The surface this binder covers, on a fasciclin domain-containing protein from Asaia, is a mix of loops and helices. One loop offers prolines and aromatic rings, another exposes a leucine, and the neighboring helices carry acidic side chains interspersed with other polar groups.

The target sequence: MPAVSSAHMYHASTKTETSSPVAYAEPPTFSYADRPLIENISGSLELADYRQAMRQTGMFPRLGRNGPYTVFALPNEPFERYAARVPGGLMASQNAALLKQLLGFTIVRGNWSPKALNKAMTRLKSDRIGLKTLSGDMLIVQRDGSNGQFVLMNATGRVVKLWLNGAPQSNGTLYITQEILPPRG

The starting design, a helical minibinder of 71 residues: QRRRYRRRFLRNLRRAERYNLFAGEYLLRRFDFLAERGYLDEEEYDEMRRFVRRFGEHDPELLREFRRRYR

Predicted structure:
Amino acid sequence: MPAVSSAHMYHASTKTETSSPVAYAEPPTFSYADRPLIENISGSLELADYRQAMRQTGMFPRLGRNGPYTVFALPNEPFERYAARVPGGLMASQNAALLKQLLGFTIVRGNWSPKALNKAMTRLKSDRIGLKTLSGDMLIVQRDGSNGQFVLMNATGRVVKLWLNGAPQSNGTLYITQEILPPRG
Amino acid sequence: QRRRYRRRFLRNLRRAERYNLFAGEYLLRRFDFLAERGYLDEEEYDEMRRFVRRFGEHDPELLREFRRRYR
């Protein structure tokens, strides 16, 4: 049986990005803090559908200008499940406006790191903060008082948990949700 | 548990191939992670070698780097 030698097993970074207690224990993807959002998203196997959707709608060039940005990226399996429920398929041209709104709802101007979110919530004396997304819809970030982790909420009260809880990027912060959170519904 | 993680990883590799998404450094880092965590048995490790060789048709540097790290 061939063995992977210890010399070939680079001491992989022991710095595991923490996630909420309701997220995977393993990181869903790796990112490099000195690289921009576009590069880290493009390199992530878990964000391949999200990347393809961002390319199809022309959203990627927008992330290259006028930063910083905060992105709540959508992982493959929840994206695929949601897309399958849309009549004609979410990625079909007839649903381009819906797809663009969904993707815009995942993007906020500004660098909303976990530290920045905590600081703003402390200043507001609130466990919630409303962020205006590129779709124009309001995304609510809520801090769980029991563990200090964040969840997302839309205007109709639907809540989704995070899988990646704020990885630094050269031009912002990357989060990854556990499920799709549409602007309404 | 481990079977679910492996199935997800393999599905994501197929997505990367379908979208022509080749980011060798990120892929190798993910292999290192799985190997370190003991998620791979020998048969599964051979399957990953086959996938890397297929990606190597599109990114010879990926294949070269994989061989350097895993032979």

All structures and changes in binding here are computed, not measured. Each trial makes replacements in the running best, initially the starting design.

## Trial 1: A23N and Y26I

The binder's loop residue A23 grazes target G43. Y26, in its second helix, rests against target Y32, N40 and G43 and hydrogen-bonds to N40. In the prediction, A23N with Y26I appears to compromise binding severely. No reliable pose emerges, and the pair is dropped. Losing tyrosine's ring and hydroxyl is a plausible cause, though asparagine could also crowd the loop.

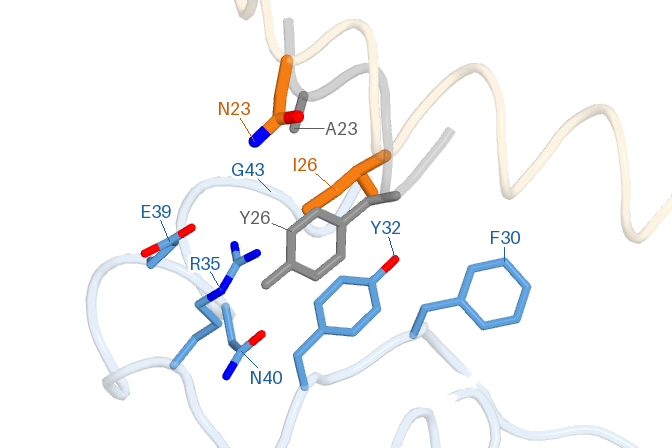
Y26I and A23N near target F30, Y32, N40 and G43, with old side chains gray, new ones orange and target residues blue. Dashes in these pictures mark polar contacts in a single prediction; the description keeps to bonds found in a majority of the models.

## Trial 2: R30Q

Binder R30, in the second helix, lies against target F30 and hydrogen-bonds to the backbone of P28. For binding to the target, R30Q is predicted to be detrimental, and it is not kept. Glutamine touches target L45 instead, and the binder shifts, with Y26 trading target Y32 and N40 for S42 and R51. Binder E25 also loses its salt bridge to target R35, so arginine may have been holding this helix in register.

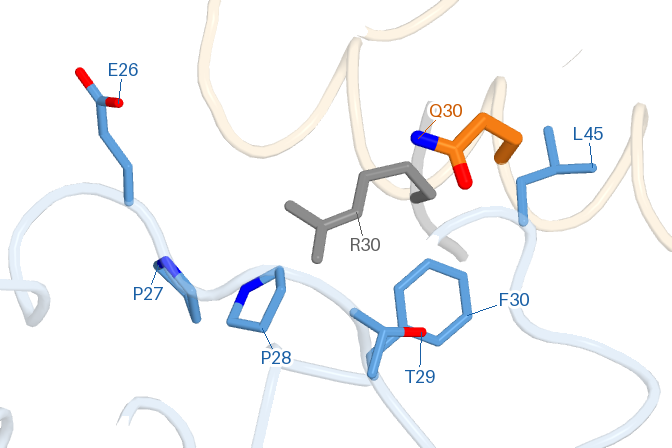
R30Q beside target P28, F30 and L45.

## Trial 3: R29D, R30Q and F33W

All three positions lie in the second helix and touch target F30. R30 also bonds to the target's P28 backbone, while F33 meets its E26 and P27. In terms of modelled binding, the trio presumably makes the binder superior to the running best, and it is carried forward.

In a shifted pose, D29 hydrogen-bonds to target Y32, Q30 touches target F30, and W33 spreads over target P27, P28 and F30. A broad aromatic ring suits prolines, and aspartate readily accepts a bond from tyrosine. Since R30Q alone hurt, the gain probably depends on one or both of its companions.

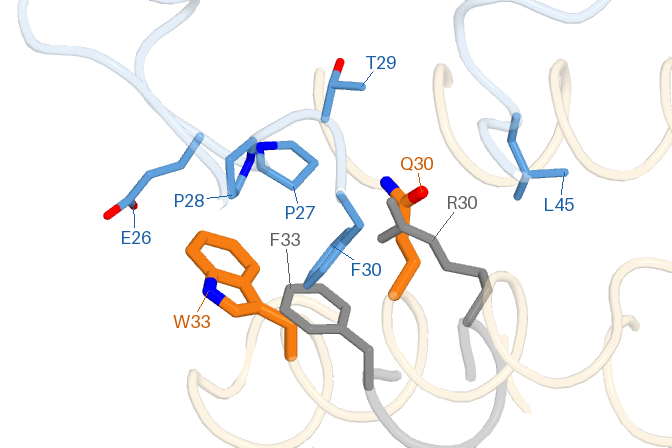
F33W and R30Q beside target P27, P28 and F30.

## Trial 4: W33N and Y39K

Binder W33 covers target P27, P28 and F30, whereas Y39 sits in a loop with no lasting target contact. Per the computation, W33N with Y39K appears to compromise binding, so both are discarded. N33 retains only target F30, and K39 finds no steady partner. Uncovering the prolines likely costs more than is gained from a new salt bridge between binder R37 and target E26.

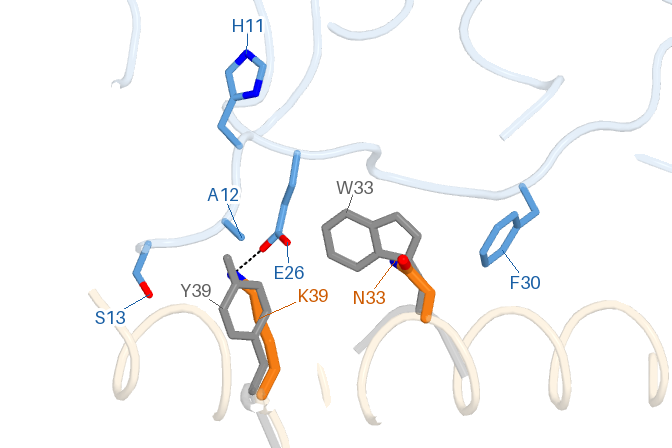
W33N and Y39K with target H11, E26 and F30, the old binder overlaid on the new pose.

## Trial 5: N12F and E25L

N12, in the binder's first helix, touches target L45 and hydrogen-bonds to E46 and N76. E25, in the second, touches target Y10 and pairs with R35. For binding to the target, N12F with E25L is predicted to be strongly detrimental. The pair yields no dependable pose and is dropped. Both replacements put hydrocarbon where polar bonds were, so either could be responsible.

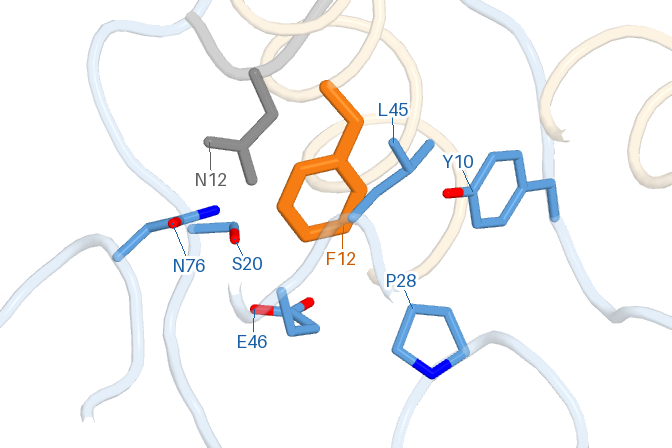
N12F near target L45, E46 and N76.

## Trial 6: Y19W and Q30V

Y19, in the first helix, lies against target A48, D49 and Q52 and hydrogen-bonds to D49. Binder Q30 touches target F30. In terms of predicted binding, Y19W with Q30V presumably makes the binder far inferior to the running best, which stands. The complex cannot be modelled with confidence. Tryptophan is bulkier than tyrosine and lacks its hydroxyl, which may matter, but this trial cannot separate the replacements.

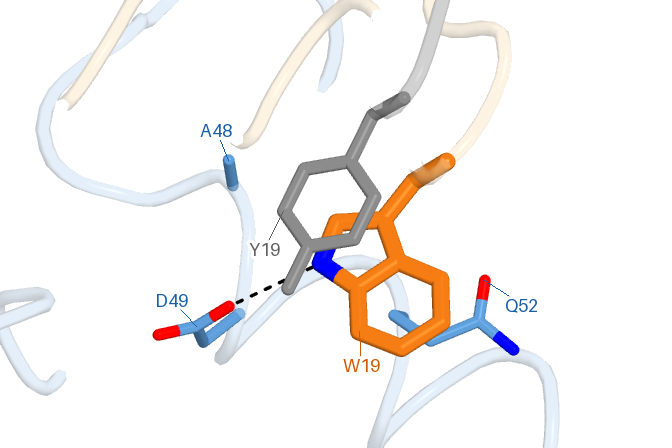
Y19W near target A48, D49 and Q52.

## Trial 7: N20D and L21H

In the loop after the binder's first helix, N20 has no stable target contact and L21 leans on target R51. In the model, N20D with L21H appears to boost binding greatly, and both are kept.

H21 still lies against target R51 but now hydrogen-bonds to it and to the backbone of S42, while binder A23 loses touch with target G43. Histidine can both donate and accept hydrogen bonds, which leucine cannot, making it the likelier contributor. D20 has no steady partner, though an indirect effect remains possible.

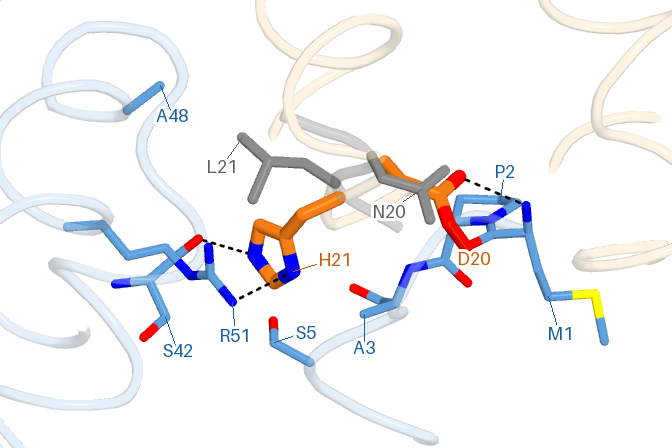
L21H and N20D near target S42, A48 and R51.

## Trial 8: L62Y

L62, in the binder's fourth helix, only brushes target Y10. For binding to the target, L62Y is computed to be highly detrimental, and leucine stays. Tyrosine makes no lasting target contact, yet the pose shifts and binder Q30 leaves target L45. Local contacts do not explain so large a loss; perhaps the ring disturbs how the binder's helices fit together.

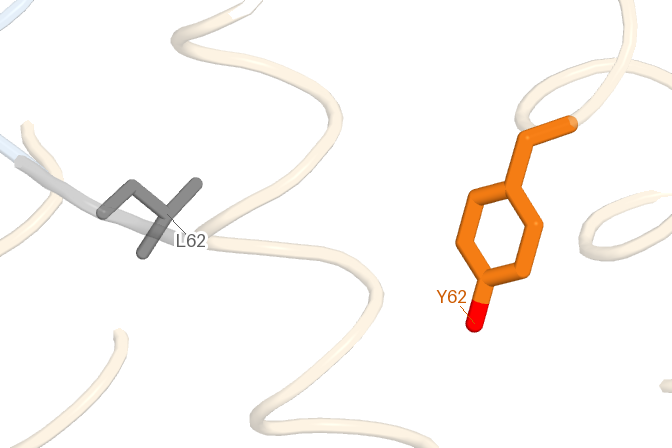
L62Y with the old binder overlaid on the new pose and no target residue close enough to draw.

## Trial 9: F22V

Binder F22 is a loop residue with no consistent target contact. In terms of expected binding, F22V presumably makes the binder superior to the running best, and it is adopted. Valine only skims target L45, but binder A23 regains target G43 and binder E25 adds a hydrogen bond to target Y32. The smaller side chain may let its neighbors settle closer.

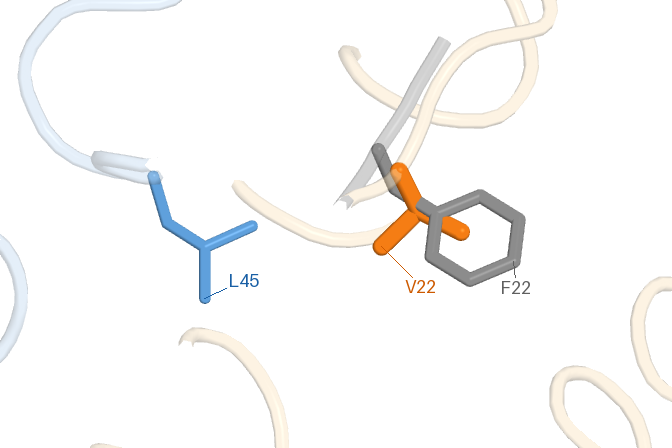
F22V near target L45, the old binder overlaid on the new pose.

## Trial 10: R15V, Y26A and Q30F

R15, in the first helix, touches target A48 and N76 and forms salt bridges with D49 and E80. Binder Y26 nestles among target F30, Y32, N40 and G43, bonding to R35 and N40. Binder Q30 now meets target L45 and bonds to E46. Per the prediction, the three replacements appear to compromise binding badly, and none is kept.

The pose shifts, leaving V15 just grazing target N76, A26 against target L45 and the new phenylalanine without a steady partner. Stripping two well-connected side chains probably explains much of the loss.

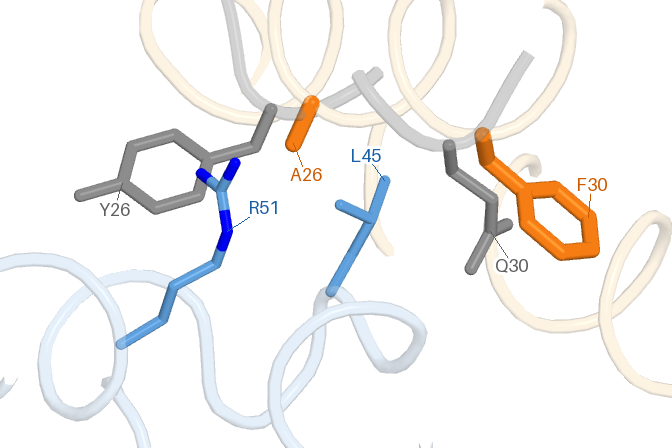
Y26A and Q30F with target L45 and R51, the old binder overlaid on the new pose.

## Trial 11: R15Y

Binder R15, which bridges target D49 and E80, now changes alone. For binding to the target, R15Y is predicted to be very detrimental, so arginine remains. Tyrosine touches target A48, D49 and N76 and hydrogen-bonds to E80, but the binder shifts and its Y19 and H21 lose their hydrogen bonds. This acidic patch seems to need a positive charge as well as a filled space.

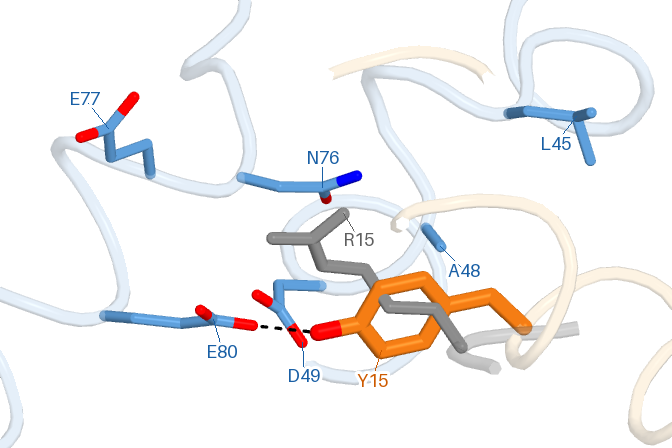
R15Y among target A48, D49, N76 and E80.

## Trial 12: N12F

Binder N12 sits against target L45, bonded to E46 and N76. In terms of computed binding, N12F alone presumably leaves the binder far inferior to the running best, and it is discarded. Phenylalanine keeps the leucine contact but cannot make those bonds. The pose moves, breaking the salt bridge from binder R11 to target E77. A small polar side chain seems to fit best, which could also account for trial 5.

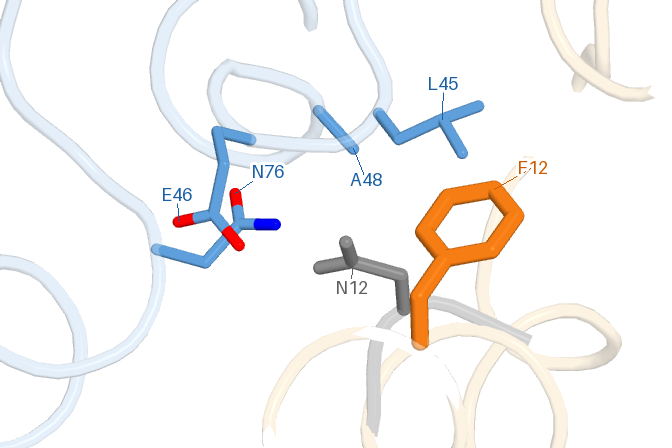
N12F beside target L45, E46, A48 and N76.

## Trial 13: Y5F and Q30V

Y5, early in the first helix, lightly touches target E26, while binder Q30 contacts target L45 and bonds to E46. In the prediction, Y5F with Q30V appears to be neutral, and the running best stands.

In a shifted pose, F5 meets target E26 and P27, V30 meets target F30 and L45, and binder D29 pairs with target K15. These contacts may offset the lost hydrogen bond. Tolerance of valine here points toward Y19W as the problem in trial 6, although the surrounding design differs.

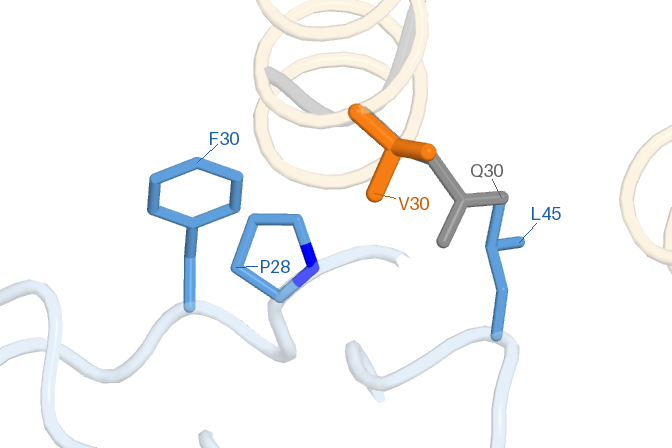
Q30V near target P28, F30 and L45, the old binder overlaid on the new pose.

## Trial 14: H21Q and Q30R

Binder H21 bonds to target R51 and the S42 backbone, and binder Q30 engages target L45 and E46. For binding to the target, H21Q with Q30R is modelled as detrimental, and neither is retained. As the pose shifts, Q21 still touches target R51 but bonds to R55 instead. R30 keeps target L45 without bonding to E46. Lost hydrogen bonds at either position could be the cause.

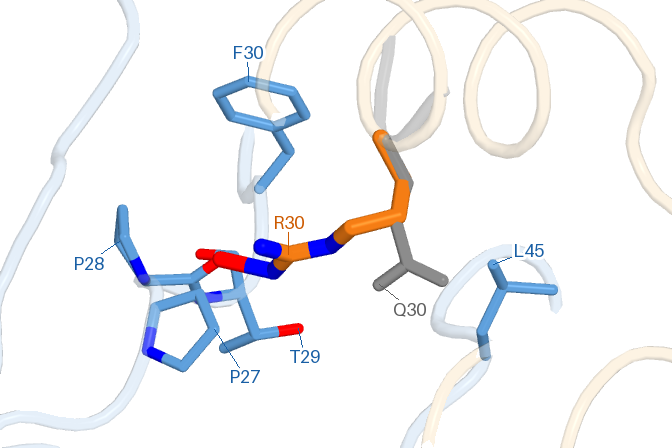
Q30R near target P28, F30 and L45, the old binder overlaid on the new pose.

## Trial 15: Q30M

Binder Q30 again starts against target L45, bonded to E46. In terms of predicted binding, Q30M presumably puts the binder on par with the running best, so glutamine stays. Methionine lies against target F30 and L45, and this nonpolar contact seems a fair exchange for the hydrogen bond.

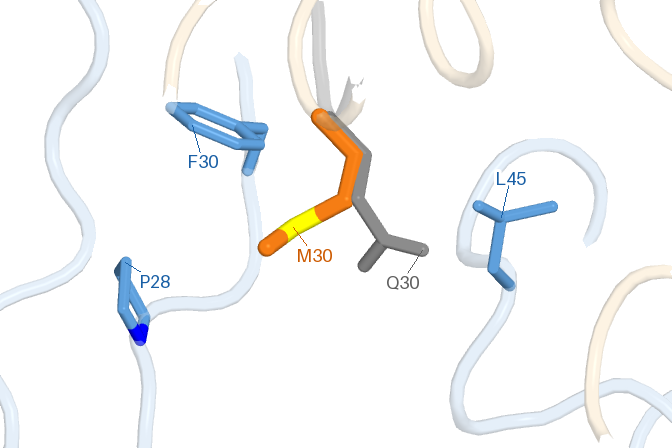
Q30M near target P28, F30 and L45, the old binder overlaid on the new pose.

## Trial 16: R11H

R11, in the first helix, forms a salt bridge with target E77. Per the computation, R11H appears to be neutral, and it is not adopted. Histidine touches target E77 and E80 and hydrogen-bonds to the latter. Elsewhere, binder R8 gains a salt bridge to target E26 while binder R15 slips off target A48 and N76, so gains and losses may cancel.

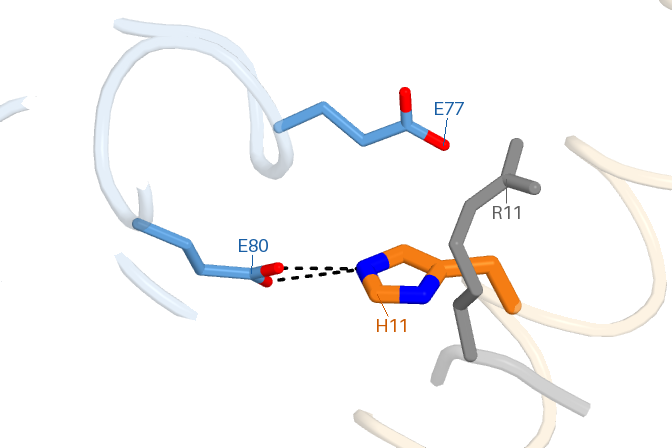
R11H beside target E77 and E80.

## What this target wants

The overall best is the design from trial 9, carrying N20D, L21H, F22V, R29D, R30Q and F33W. It is predicted to bind far better than the start, with a confidently modelled interface.

Its sequence: QRRRYRRRFLRNLRRAERYDHVAGEYLLDQFDWLAERGYLDEEEYDEMRRFVRRFGEHDPELLREFRRRYR

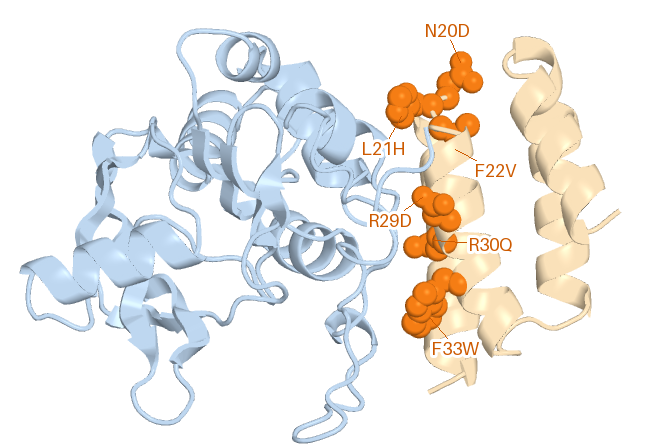
The final complex, with the target pale blue, the binder pale orange and side chains that differ from the start as orange spheres.

Along the binder's first helix, the predictions favor a small hydrogen-bonding residue at 12 for target E46 and N76, and arginine at 15 for target D49 and E80. Evidence from combined replacements also supports tyrosine at 19 for target D49, histidine at 21 for target S42 and R51, tyrosine at 26 near target Y32 and N40, and aspartate at 29 with tryptophan at 33 along the target's proline-bearing loop.

Valine is preferred to phenylalanine at binder position 22. Position 11 tolerates histidine, and position 30 accepts glutamine, methionine or probably valine, depending on its neighbors. The predictions argue against aromatic rings at 12 and 15, against shrinking 26 or 33, and against tyrosine at 62, even though that position hardly meets the target.